Nanobody mutations against ribosomal RNA large subunit methyltransferase H

The target is ribosomal RNA large subunit methyltransferase H.

Target sequence: MLKINIITVGKVKEQYINDGIKEFSKRLSKYVSLKIVELAEEADNATSVDIESNRILAYLEKTKGYTILLDLKGKELDSVELSNKISKLTINYSEISFLIGGSKGINNMVREKCDYSLCFSKFTFPHQLFRLILLEQIYRSICIINNIKYHK

Starting nanobody, numbered sequentially along the chain: EVQLVESGGGVVQPGGSLRLSCAASGFTISDYSMYWYRQAAGIERELIASISKDGSTRYVDSVKGRFTISRDNSENTMYLQMNSLRAEDTGLYYCTAYKLDDDSPGISGTYYWGQGTLVTVSS

This is the structural model for those sequences.
Amino acid sequence: MLKINIITVGKVKEQYINDGIKEFSKRLSKYVSLKIVELAEEADNATSVDIESNRILAYLEKTKGYTILLDLKGKELDSVELSNKISKLTINYSEISFLIGGSKGINNMVREKCDYSLCFSKFTFPHQLFRLILLEQIYRSICIINNIKYHK
Amino acid sequence: EVQLVESGGGVVQPGGSLRLSCAASGFTISDYSMYWYRQAAGIERELIASISKDGSTRYVDSVKGRFTISRDNSENTMYLQMNSLRAEDTGLYYCTAYKLDDDSPGISGTYYWGQGTLVTVSS
């Protein structure tokens, strides 16, 4: 079974977002082994981005497979293109990690560690809502791959 | 008592070399990722090099090819070999160590910081 890690910085505080995450996690559990990782967030200061980035790097050392960074400067894909990328990745990888950096961003060492940079949209989203959007798009990709009626 | 102690800083001419050491006491570095930070006067502290517990290294572009981070777990010490030093490399150099406390969600981890060692590159 494909393992998907969602690696994030900070906690989701809004109940409606947590409820949405729970729903898509439940749907995904039929097809993938999903793990959501919340790394600790730092208060804003001169070293916050590097400290958070070092946590990300240390966690990525424990993961295997392919790592996709969510980044506004990344490659834009539509839902079908994303599903095709995931499908092709499963040929050589049993584990895929999606990384959402903290609200302050990530440093270049994290970028160099990631295998691919993905941009969902040039729109700015609240960090916590973006986590839900990512889970929905992963579920949509799984539905396209498995010919489940969801994507139109 | 947990300590990270940097040494090897000093005054050097442009083009010269220095080797910094970061000796750990009170814990073993084998389970830790290790880092070098640099702080020049009037500038924010910046991460410049990292070495994972398995030995994988990463550098910022400004030091890549000139600096080499390494570790010796048996001596409980990390190093930074700095070659082809430039005036802009002048600053206070800090080592840090980081280990995840837990594999579970909500992971924070343990950070230790050194006090810093001064590197001055001047003609």

All structures and binding effects described here are computed predictions, not measurements.

The first design makes two mutations in the binder's CDR2, K to R at position 53 and R to F at position 58. The starting nanobody has no reliable placement on the target, so its contacts are unknown. After these mutations, the binder is predicted to hold on more loosely. It too lacks a dependable pose, leaving the loss unexplained, and the start remains the current lead.

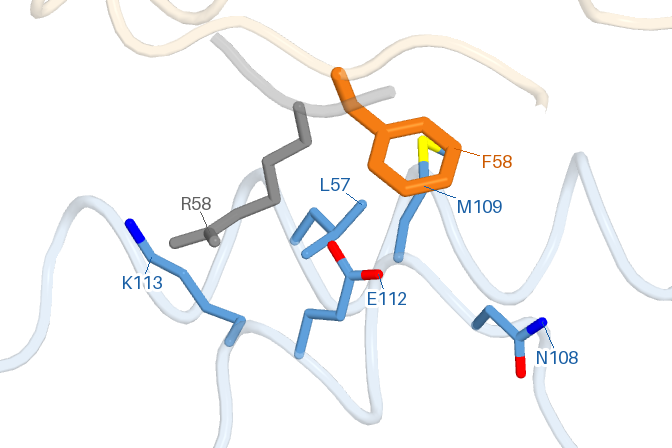
R to F at position 58 near target L57, M109 and K113, with the old side chain gray, the new one orange and target residues blue. The close-ups each come from a single predicted structure, whose polar contacts are dashed; only those that persist from model to model count as bonds in the text.

The next design changes Y to L at position 111 in CDR3, replacing an aromatic ring with a smaller aliphatic group. In the model, this seems to diminish affinity. Neither version settles on the target clearly enough to show why, and Y111 stays.

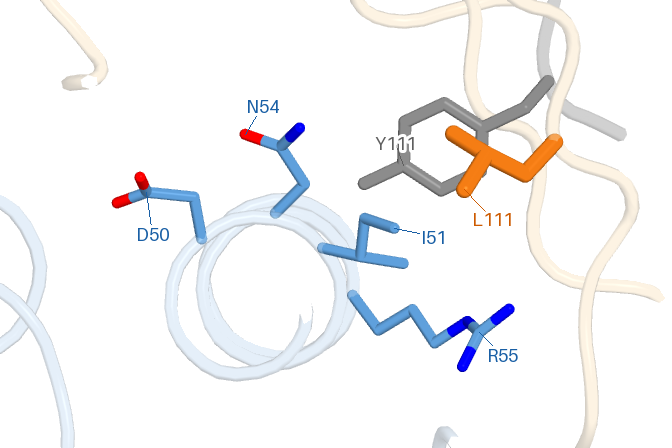
Y to L at position 111, with target D50, I51, N54 and R55.

Two CDR3 mutations follow, D to Y at position 103 and I to V at position 107, removing a charge and shortening a hydrophobic side chain. The prediction is that they weaken binding. With the pose still uncertain, neither can be singled out, and both are dropped.

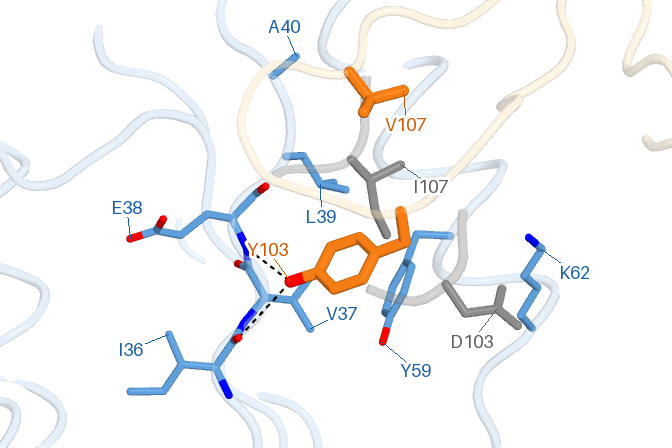
D to Y at position 103 and I to V at position 107, with target E38, L39, Y59 and K62.

Also in CDR3, G to Y at position 106 puts a large ring where there was no side chain. The binder is now expected to grip the target more tightly than the current lead does. It takes up a well-defined pose, with Y106 lying against target K11 and E38. The ring probably offers a surface for the hydrocarbon portions of these charged residues. This design becomes the current lead.

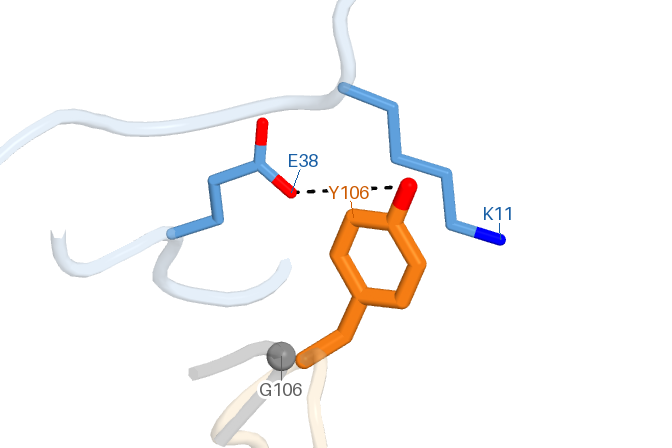
G to Y at position 106, with target K11 and E38.

Changing Y to R at position 106 replaces that ring beside target K11 and E38 with a flexible, positive side chain. Computed affinity falls sharply, and the pose is no longer reliable. Arginine might pair with E38, but repulsion from K11 or loss of the ring's packing may outweigh that benefit. The lead keeps Y106.

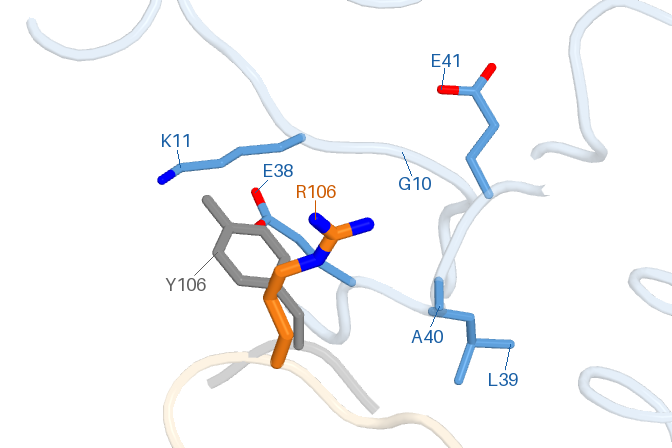
Y to R at position 106, with target K11, E38, A40 and E41.

The next mutation is Y to M at position 111, where the tyrosine rests on target I51 and hydrogen bonds to N54. Binding is predicted to weaken. Methionine touches both residues but loses the hydrogen bond, a plausible cause. Binder Y35 gains contact with target L57, while framework residues E44, R45 and L47 lose interactions with target A46, T47 and D50, suggesting a shift in seating. The mutation is not kept.

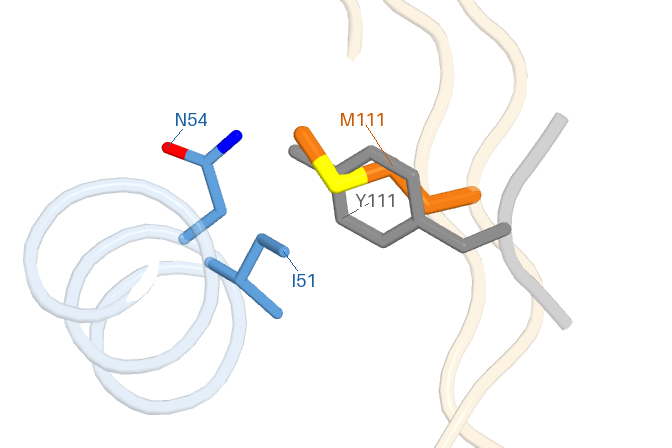
Y to M at position 111, with target I51 and N54.

Another design pairs S to N at position 33 in CDR1 with Y to I at position 106. The serine only grazes target A58 and E61, while the tyrosine lies on K11 and E38. After both mutations, the modelled binder holds on more tightly than the current lead. N33 hydrogen bonds to target E61, and I106 adds target A40 to the tyrosine's contacts. Elsewhere, binder R58 reaches target L57, binder D54 no longer sits near the like-charged E61, and binder S108 loses a backbone hydrogen bond to target R55. The new polar contact and broader packing may both help, and the pair is carried forward.

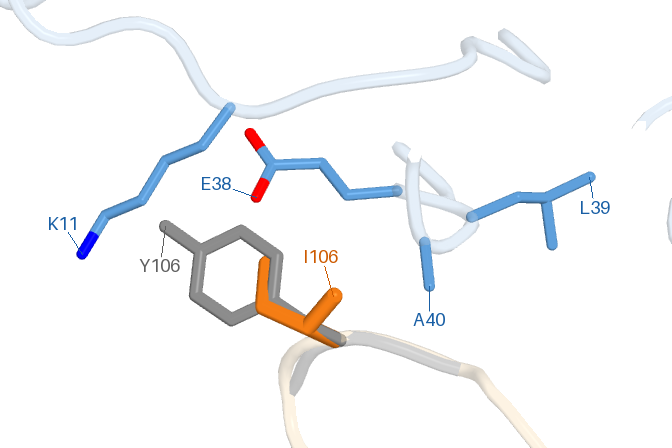
Y to I at position 106, with target K11, E38, L39 and A40.

Next come S to N at position 56 in CDR2 and I to L at position 106. The serine has no lasting contact with the target, whereas the isoleucine meets K11, E38 and A40. The pair seems to diminish predicted affinity greatly. N56 also finds no steady partner and L106 touches the same residues as before, while binder Y111 trades its hydrogen bond with target N54 for one with the backbone of I51. These contacts do not readily explain so large a loss. The lead is unchanged.

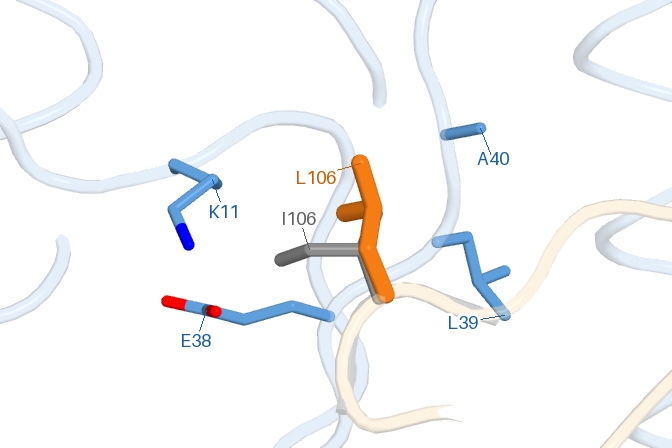
I to L at position 106, with target K11, E38, L39 and A40.

I to L at position 106 is then combined with D to E at position 54, which lengthens a CDR2 acid that has no consistent target partner. The expectation is much weaker binding, and no dependable pose emerges. Leucine is common to this design and the previous one, hinting that the site prefers isoleucine's branching close to the backbone, although neither design isolates it. Both mutations are discarded.

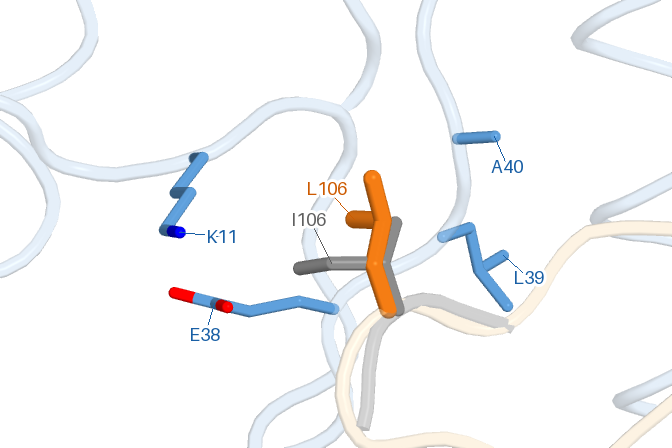
I to L at position 106, beside target K11 and E38 to A40.

Within CDR2, S to T at position 52 accompanies R to L at position 58. The serine brushes target E61, and the arginine lies across L57 and M109, near the positive K113. The resulting binder is predicted to hold on far more loosely than the current lead. T52 makes fuller contact with target E61, and L58 touches K113 but leaves L57 and M109. Losing that hydrophobic contact may cost more than relieving the charge repulsion gains, though the threonine could also be responsible. Neither is retained.

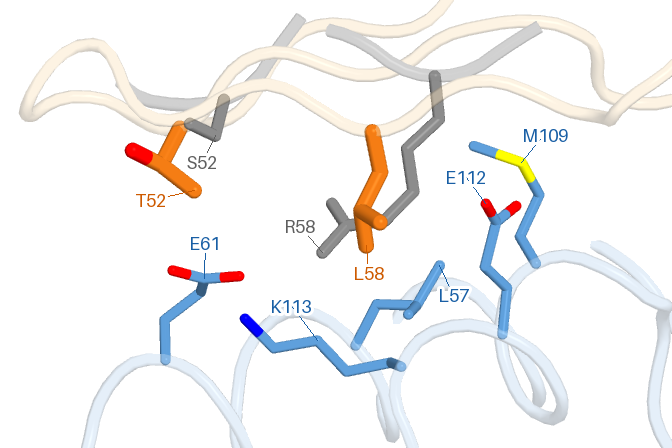
R to L at position 58 and S to T at position 52, with target L57, E61, M109 and K113.

The following design has N to D at position 33 and S to N at position 50 in CDR2. N33 hydrogen bonds to target E61, and S50 lightly touches target M109. Modelled affinity drops steeply, and the binder's placement becomes uncertain. An acid facing E61 would probably be repelled, and the larger residue at position 50 may add crowding. The current lead stands.

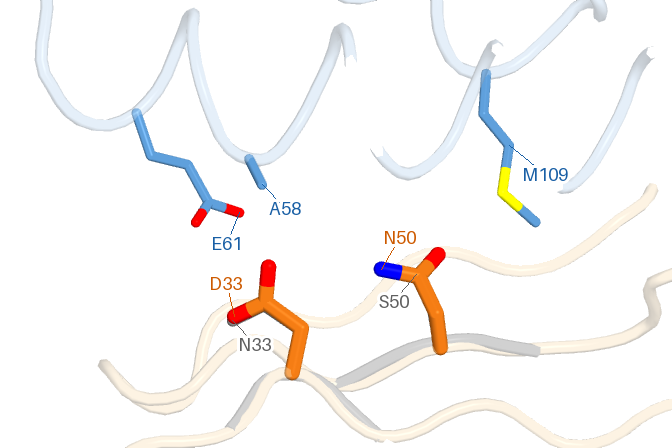
N to D at position 33 and S to N at position 50, laid onto the earlier design's pose, with target A58, E61 and M109.

Y to F at position 59 in CDR2 comes with I to W at position 107. The tyrosine only skims target M109. The isoleucine nestles against target L39 and Y59, and its backbone hydrogen bonds to the backbone of E38 and A40. The prediction is that binding weakens greatly, with no trustworthy pose. Tryptophan may be too bulky to preserve the backbone pairing, though its effect cannot be separated from that of the lost hydroxyl. Both mutations are set aside.

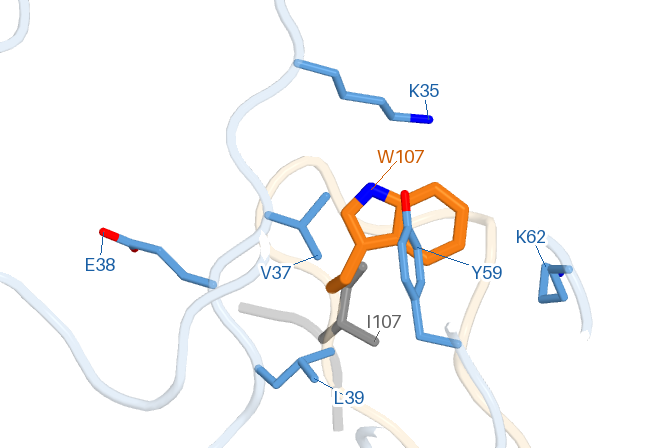
I to W at position 107, with target V37, E38, L39 and Y59.

Another design combines N to Y at position 33 with P to G at position 105 in CDR3. The asparagine hydrogen bonds to target E61, and the proline makes glancing contact with E38. After these mutations, the binder is computed to hold on more tightly than the current lead. Y33 keeps a hydrogen bond to target E61 and adds packing against A58 and E61, while G105 still only grazes E38. The gain comes although binder D54 again approaches the negative E61. The added packing is a likely reason, but a more flexible loop could contribute. This design becomes the current lead.

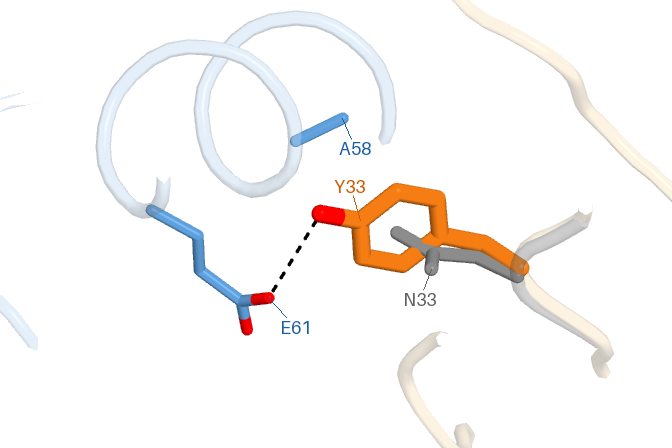
N to Y at position 33, with target A58 and E61.

In CDR1, Y to L at position 35 replaces a ring that rests on target N54. This seems to reduce predicted affinity. Leucine still touches N54, so the contacts alone give no explanation, though a flat ring may cover the amide better. Y35 stays.

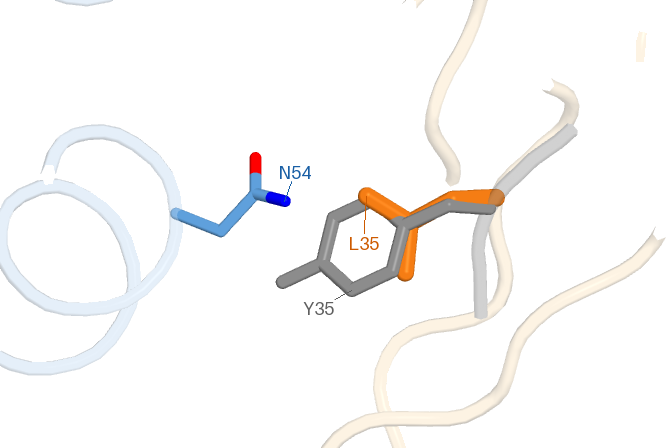
Y to L at position 35, with target N54.

Y to G at position 33 and Y to D at position 111 together replace two hydrogen-bonding rings, one against target A58 and E61, the other against I51 and N54. Binding is expected to be far weaker, and the binder can no longer be placed reliably. Losing both packing surfaces is the probable cause, and the new acid may also be repelled by target D50. Neither mutation is kept.

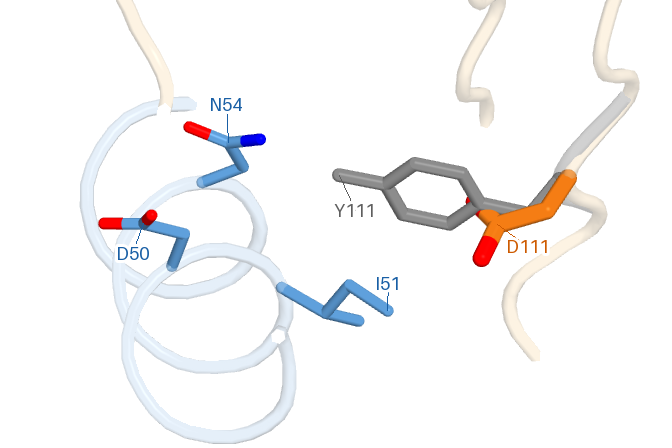
Y to D at position 111, laid onto the earlier design's pose, with target D50, I51 and N54.

The best design overall carries S to Y at position 33, P to G at position 105 and G to I at position 106. It has a well-defined modelled interface and is predicted to bind far better than the start.

Final sequence: EVQLVESGGGVVQPGGSLRLSCAASGFTISDYYMYWYRQAAGIERELIASISKDGSTRYVDSVKGRFTISRDNSENTMYLQMNSLRAEDTGLYYCTAYKLDDDSGIISGTYYWGQGTLVTVSS

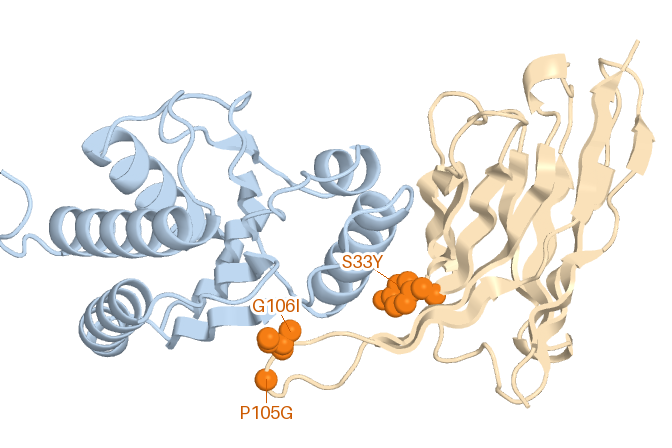
The whole final complex, with the target pale blue, the binder pale orange and side chains that differ from the start as orange spheres.

Against this target, the predictions favor a CDR3 that pairs its backbone with target E38 and A40. Isoleucine suits position 107, against target L39 and Y59, and position 106, against K11, E38 and A40, with glycine accepted at position 105. Along the target helix bearing I51, N54, A58 and E61, they favor tyrosines at binder positions 33, 35 and 111, where the rings pack and, at 33 and 111, also hydrogen bond. Arginine appears to suit position 58, over target L57 and M109.

Further modelled support comes from binder Y98 and L100 on the same helix, from framework Y37, E44, R45 and L47 around target A46 to D50, and from salt bridges joining binder D103 to target K35 and K62 and binder K64 to target E112. The predictions argue against arginine at position 106, leucine at 35, and leucine or methionine at 111. Less certainly, because the evidence comes from paired mutations, they disfavor leucine at 106, valine or tryptophan at 107, acids at 33 or 111, glycine at 33, and the loss of R58 or D103.